# Mutating a minibinder against S-adenosylmethionine decarboxylase

The surface covered by this binder, on a bacterial S-adenosylmethionine decarboxylase proenzyme, combined a strand phenylalanine, two aspartate-bearing loops and neighbouring helices carrying arginines. The binder was a helical protein of 76 residues. All structures here were computed, and every statement about binding rests on a prediction for the interface, not on a measurement.

Target sequence: MTQPIPSAISPSEVVVPPTGIEWIIDAHGCDQNRLREADRLVALCRDVIGDLGLNVVGQPQVHVFPAPGGVTAVYLLSESHLTLHTYPEYGTATFNLYCCRTRPDWPWRQELTRRLDAFQVSIRSLQRGLAPGSSVAEPLATKRGQR

Starting binder: GDRVRRTREEVYEQVKDDPGLYKVFTAFMAGYEAAEREDRQGIREAFARRIRRDHPDDRPLLRAVDRLVAALAAAN

In silico complex, binder last:
């Protein structure tokens, strides 16, 4: 944790800075079989990208691991990127979504529970490109910073 | 309250000797307790769905799970 503000993702409280914000999503207690199914995971990523109005550049790179299985996927987007890596042996799925602009929230908790049978979903965000000691930007002059 | 505690103990008795099941149960309870109220219904449904798929003929287990899920829903 390098932020003076707690680094939990709170979609309604996040102010996206000009240089970008990285969303970090971890799902735990997932169904092992679903974490091995590349088609399911690709469909999930497609829905994230489409619902957020993002555009894929080229083809995604998708790799399915031999036993115990797992999938890694990397999507180059016109202004950002999305990555996924699953660990069926641990019931864990991890996502990184970098965005350069303000985005509507995606219903990660609801969808990962529905699609992957996740029992727990952690969503965090990190501002990128901040100078040391900077605070999270706020609309207009409502906060004088925490320096 | 007491209903959640009793039904949780009923599920524990069904899963304690199966390491894989025990891990699923404890992960469910930990995730459920940490979740926001609005997310809990989906988590209850995911748990029940997994147990029915993986243990379709284990009637004592399925009954215990159904009772726990109902108690959690009522307490939510």
């Amino acid at each position: 944790m390098t932020q003076p503000i707690p680094s939990a993702i709170s979609p309604s409280e996040v102010v996206v800075p000009p240089t970008g914000i990285e969303w970090i999503i971890d799902a735990h207690g997932c169904d092992q079989n679903r974490l091995r199914e590349a088609d399911r995971l690709v469909a999930l990523c497609r829905d994230v990208i489409g619902d957020l109005g993002l555009n894929v550049v080229g083809q995604p790179q998708v790799h399915v691991f031999p036993a115990p299985g797992g999938v890694t996927a990397v999507y180059l987007l016109s202004e950002s990127h999305l990555t996924l890596h699953t660990y069926p042996e641990y019931g864990t799925a991890t996502f990184n979504l970098y965005c350069c602009r303000t985005r509507p929230d995606w219903p990660w908790r609801q969808e990962l529970t529905r699609r992957l049978d996740a029992f727990q979903v952690s969503i965090r965000s990190l501002q990128r490109g901040l100078a040391p000691g900077s605070s999270v930007a706020e609309p207009l002059a409502t906060k004088r910073g925490q320096r | 309250g007491d209903r959640v505690r009793r039904t949780r103990e009923e599920v524990y008795e069904q899963v304690k000797d199966d390491p894989g099941l025990y891990k699923v149960f404890t992960a469910f309870m930990a995730g459920y307790e940490a979740a926001e109220r609005e997310d809990r219904q989906g988590i209850r449904e995911a748990f029940a769905r997994r147990i029915r798929r993986d243990h379709p003929d284990d009637r004592p287990l399925l009954r215990a799970v159904d009772r726990l899920v109902a108690a959690l829903a009522a307490a939510n």

At the start, binder residues V24, A27 and F28 in helix 2, with I43 and F47 in helix 3, surrounded the target's F119. Further along helix 3, R49, R50, R53 and D54 faced the target's charged patch of D31, R34 and D117. Each trial mutated the running best and was compared with it.

## Trial 1: A27E

A27E sharply decreased predicted affinity. The alanine had rested against the target's F119, and with glutamate there was no reliable model of the complex. A longer, charged side chain was probably hard to accommodate beside the aromatic ring.

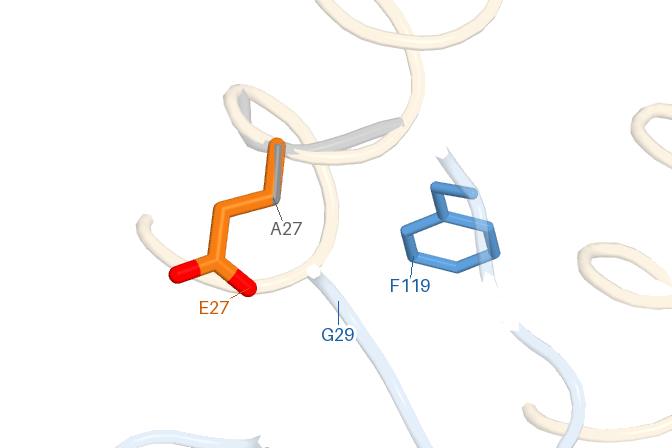
A27E overlaid on the earlier pose near target G29 and F119, with the old side chain gray, the new one orange and target residues blue. Dashes in these pictures mark polar contacts in a single prediction; the discussion ignores those that don't recur across predictions.

## Trial 2: L68V

L68V was predicted to be helpful and joined the running best. Neither leucine nor valine at this helix 4 position made steady contact with the target, so the contacts did not explain the gain.

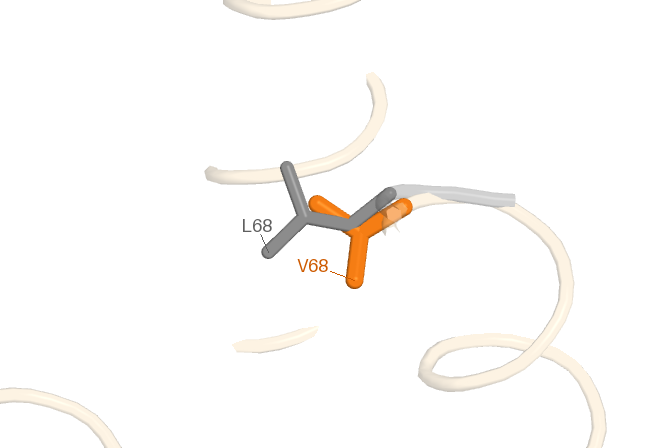
L68V, with no target residue close enough to draw.

## Trial 3: F28T+I43L

The calculation strongly disfavored F28T+I43L. Both original side chains had packed against target F119, and the variant could not be placed with confidence. Threonine removed an aromatic ring and leucine moved a branch point, so either could have spoiled the fit.

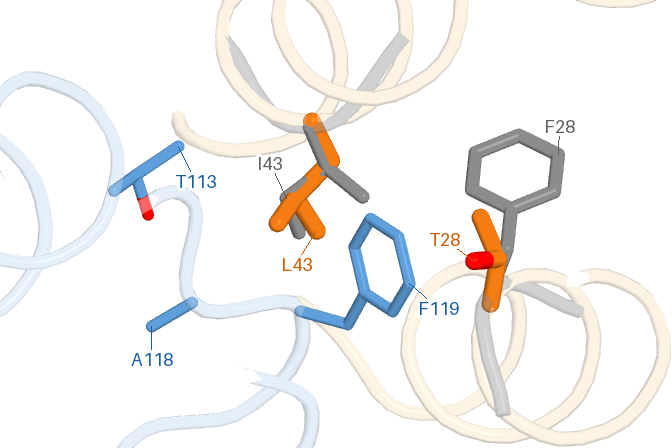
F28T+I43L overlaid on the earlier pose near target T113, A118 and F119.

## Trial 4: G1S+Q41D

G1S+Q41D was predicted to be harmless, but offered no gain and was not kept. Neither position engaged the target steadily before or after, consistent with the unchanged result.

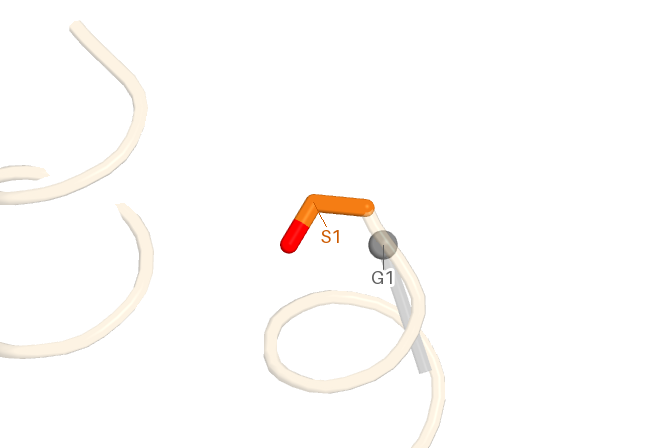
G1S, with no target residue near enough to show.

## Trial 5: R50M

With R50M, predicted affinity decreased steeply. The arginine had hydrogen-bonded to the backbone of target G29 and D117 while lying against D31 and F119. Methionine offers a long nonpolar chain but cannot donate those bonds, which probably explains why no dependable pose emerged.

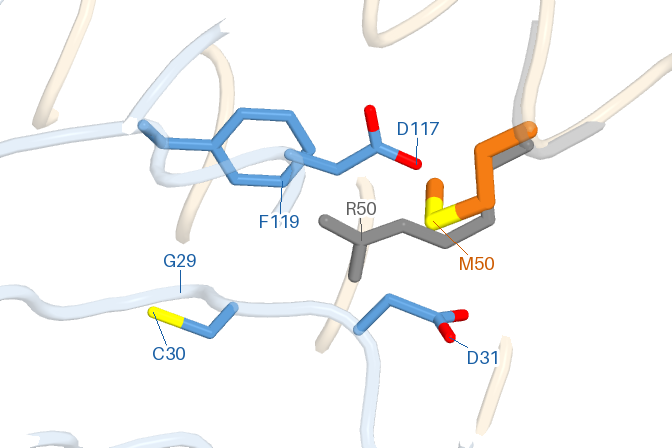
R50M superimposed on the earlier pose among target G29, D31, D117 and F119.

## Trial 6: E38G+F47N

E38G+F47N was predicted to be very harmful. Binder E38 had only grazed target K143 and R144, whereas F47 had packed against F119. The variant's placement was uncertain. Trading an aromatic ring for a small polar amide seemed the likelier cause, although glycine could also have weakened helix 3.

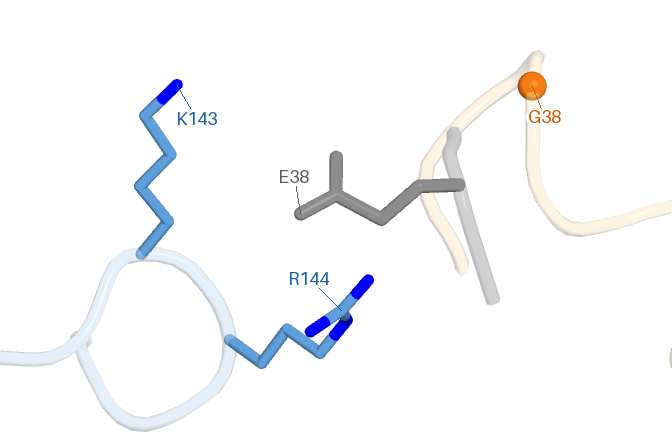
E38G overlaid on the earlier pose near target K143 and R144.

## Trial 7: A30P

A30P was heavily disfavored by the calculation. The alanine had made no lasting target contact, yet the variant lacked a credible pose. Proline interrupts helical hydrogen bonding, so it may have distorted helix 2, which held three of the side chains around target F119.

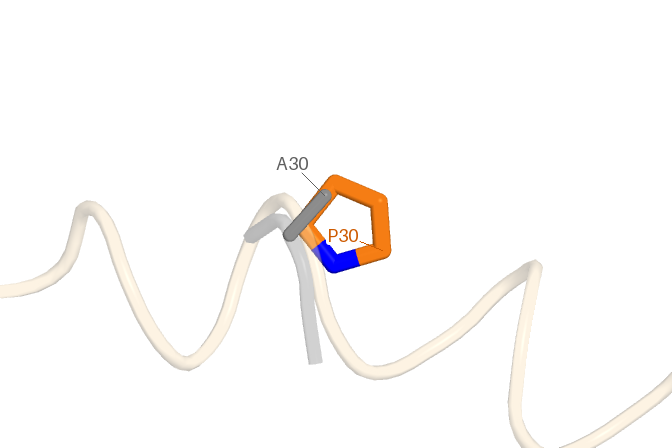
A30P superimposed on the earlier pose, with no target residue in range.

## Trial 8: F28L+R53N

F28L+R53N brought a large decrease in predicted affinity. Binder F28 had lain against target F119, and R53 had formed a salt bridge with target D31, despite the nearby positive charge of R34. No convincing complex remained. Losing either the ring or the salt bridge could have been responsible.

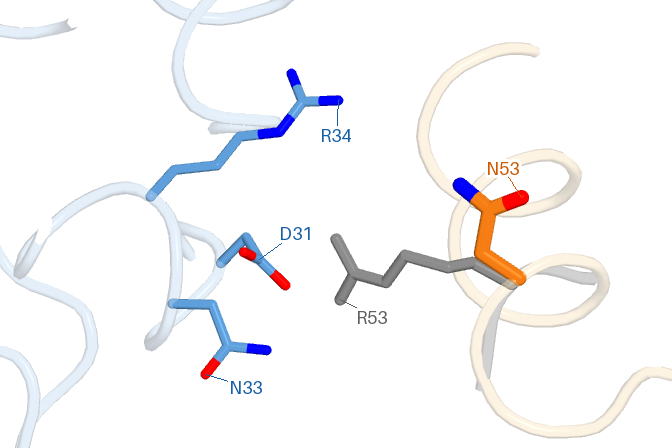
R53N overlaid on the earlier pose near target D31, N33 and R34.

## Trial 9: A27S+Y32V

The pair A27S+Y32V was predicted to be severely harmful. Binder A27 had packed against target F119, which Y32 only brushed, and the variant had no trustworthy pose. Serine added polarity and valine removed bulk, but these contacts did not single out a cause.

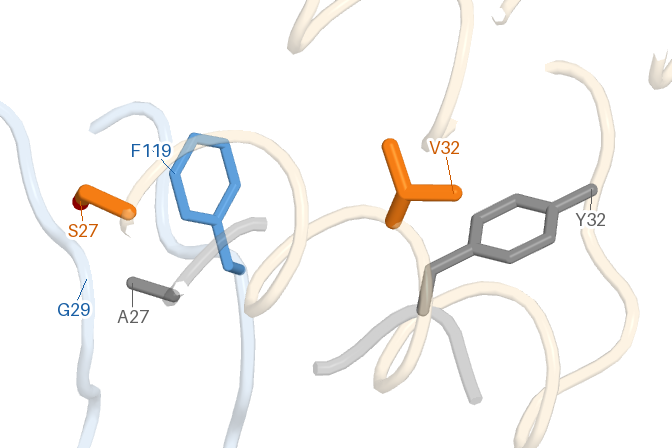
A27S+Y32V laid onto the earlier pose near target G29 and F119.

## Trial 10: D39G+G42F

Predicted affinity decreased greatly with D39G+G42F. In the running best, D39 had only skimmed target R109 and Q110, and G42 had just reached T113. The variant could not be positioned reliably. Phenylalanine may have crowded the target's helix, or the new glycine may have loosened the binder's.

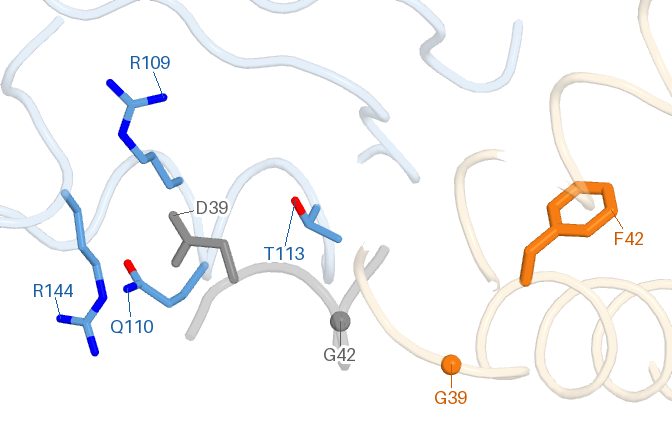
D39G+G42F overlaid on the earlier pose near target R109, Q110, T113 and R144.

## Trial 11: A27S+D54Y

A27S+D54Y greatly increased predicted affinity, and both mutations entered the running best. Binder D54 had sat close to target D31, two negative charges together. The tyrosine instead packed against D31 and hydrogen-bonded to both D31 and N33, while S27 kept alanine's contact with target F119. Elsewhere, binder R49 gained a hydrogen bond to the backbone of target T113, and R53 added a salt bridge with D117.

Replacing repulsion with hydrogen bonds was a plausible source of the gain, though neither mutation was tested alone. Serine had also been present in trial 9, so its effect evidently had to be read alongside its partner.

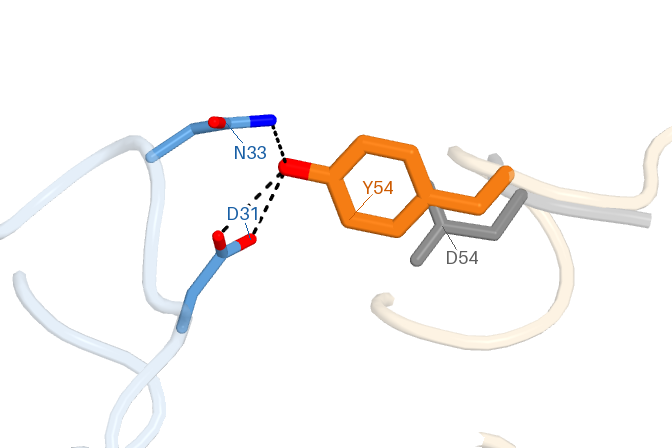
D54Y beside target D31 and N33.

## Trial 12: E36Y+R53H

The calculation weighed heavily against E36Y+R53H. Binder E36, in a loop, had packed against target R147, and R53 had bridged D31 and D117. The variant's pose was unresolved. Histidine is shorter than arginine and usually neutral, so it probably could not pair with both aspartates, but the loop mutation may have contributed too.

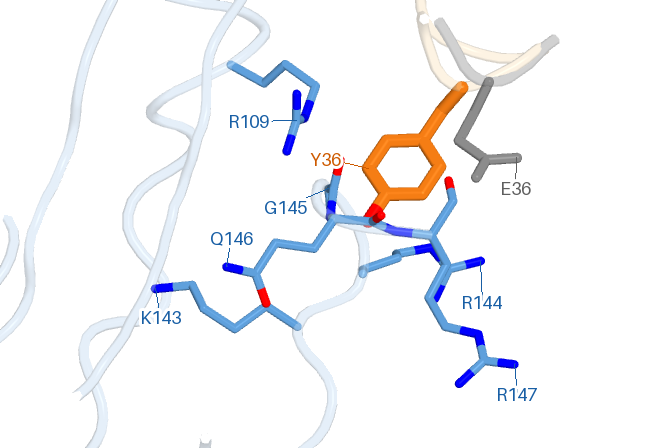
E36Y superimposed on the earlier pose near target R109 and residues K143 to R147.

## Trial 13: Y12R+Y32I

Y12R+Y32I was favored by the calculation and became the running best. Position 12 made no steady target contact in either form. Isoleucine lost the tyrosine's glancing touch on target F119, and binder D39 stopped packing against target R109. These losses did not account for the gain, but they suggested that neither contact was essential.

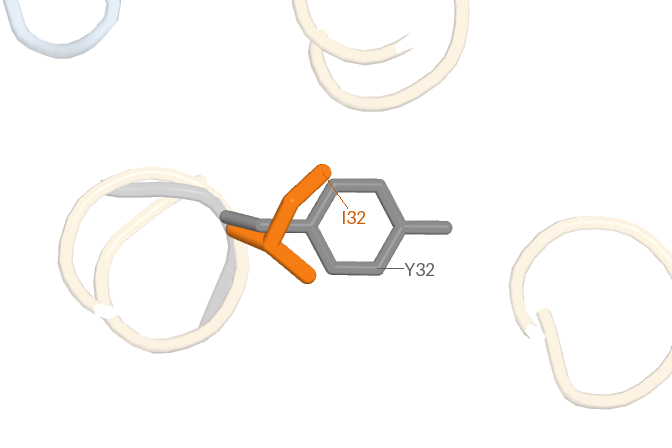
Y32I, with no target residue close enough to appear.

## Trial 14: F28I+F47Y

For F28I+F47Y, the decrease in predicted affinity was large. Both phenylalanines had pressed against target F119, and no secure pose was found without them. Isoleucine lacks the flat ring, while tyrosine adds a hydroxyl that may have had no room or partner.

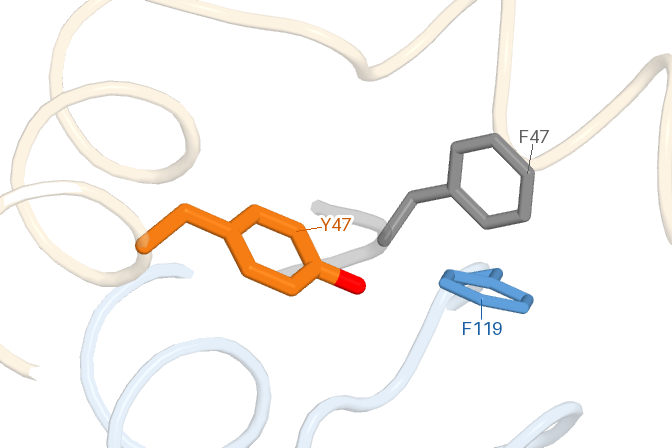
F47Y overlaid on the earlier pose beside target F119.

## Trial 15: F47M+R50K

F47M+R50K was predicted to be highly harmful. Binder F47 had packed on target F119, R50 had bonded to the backbone of G29 and D117, and the variant gave no well-defined complex. Methionine preserved nonpolar character and lysine preserved charge. The ring's shape, arginine's branched array of hydrogen-bond donors, or both therefore seemed to matter.

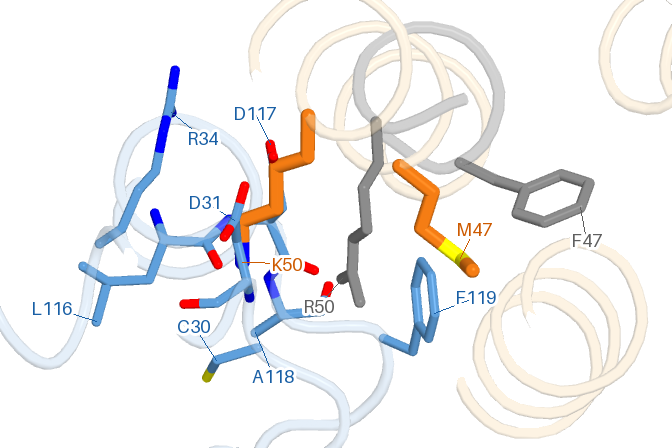
F47M+R50K laid onto the earlier pose among target D31, D117 and F119.

## Trial 16: E10G+V24L

E10G+V24L was strongly disfavored by the calculation. Position 10 stayed clear of the target, while L24 kept valine's contact with F119 and also reached G29. Binder K23 newly packed against target Y90, S27 met H28, and R50 gained a hydrogen bond to the backbone of C30. However, S27 and I43 lost target F119, and A46 lost D117.

The larger leucine may have shifted the binder off its seat, though an effect of glycine on helix 1 could not be excluded.

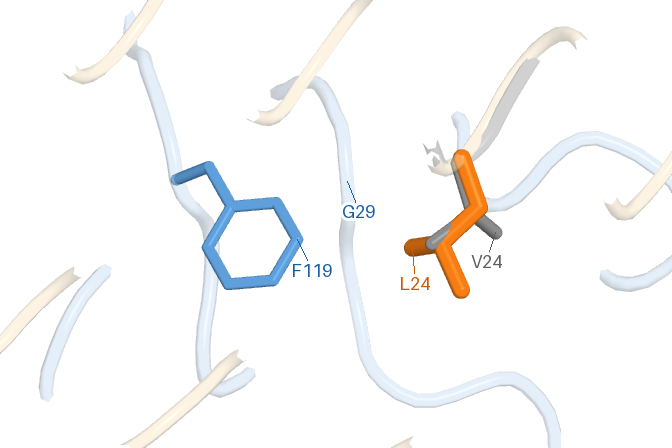
V24L near target G29 and F119, with the old binder laid onto the new pose.

## The final design

The best design overall came from trial 13 and carried Y12R+A27S+Y32I+D54Y+L68V. Its interface was confidently modelled, and its predicted affinity was far above that of the starting binder.

Final binder: GDRVRRTREEVREQVKDDPGLYKVFTSFMAGIEAAEREDRQGIREAFARRIRRYHPDDRPLLRAVDRVVAALAAAN

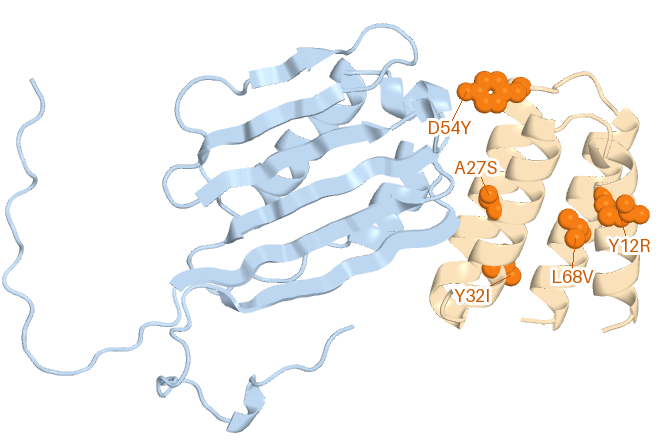
The whole final complex, with the target pale blue, the binder pale orange and side chains that differ from the start as orange spheres.

## What this target wants from a binder

The predictions favor a close-fitting, mostly nonpolar pocket around target F119: V24 and I43, phenylalanines at 28 and 47, and a small residue, alanine or serine, at 27. Every variant altering 24, 28, 43 or 47 was disfavored, even with conservative replacements, although each carried a second mutation.

Beside that pocket, they favor binder A46 against target D117 and three arginines: R49 pairing with D117, R50 bonding to the backbone of G29 and D117, and R53 bridging D31 and D117. Of these, only R50 was tested alone. At binder position 54, the best design had a neutral tyrosine able to hydrogen-bond to target D31 and N33.

The predictions argue against glutamate at 27, proline within helix 2 and loss of arginine at 50. More tentatively, they argue against extra bulk at 24 or 42 and a negative charge facing target D31.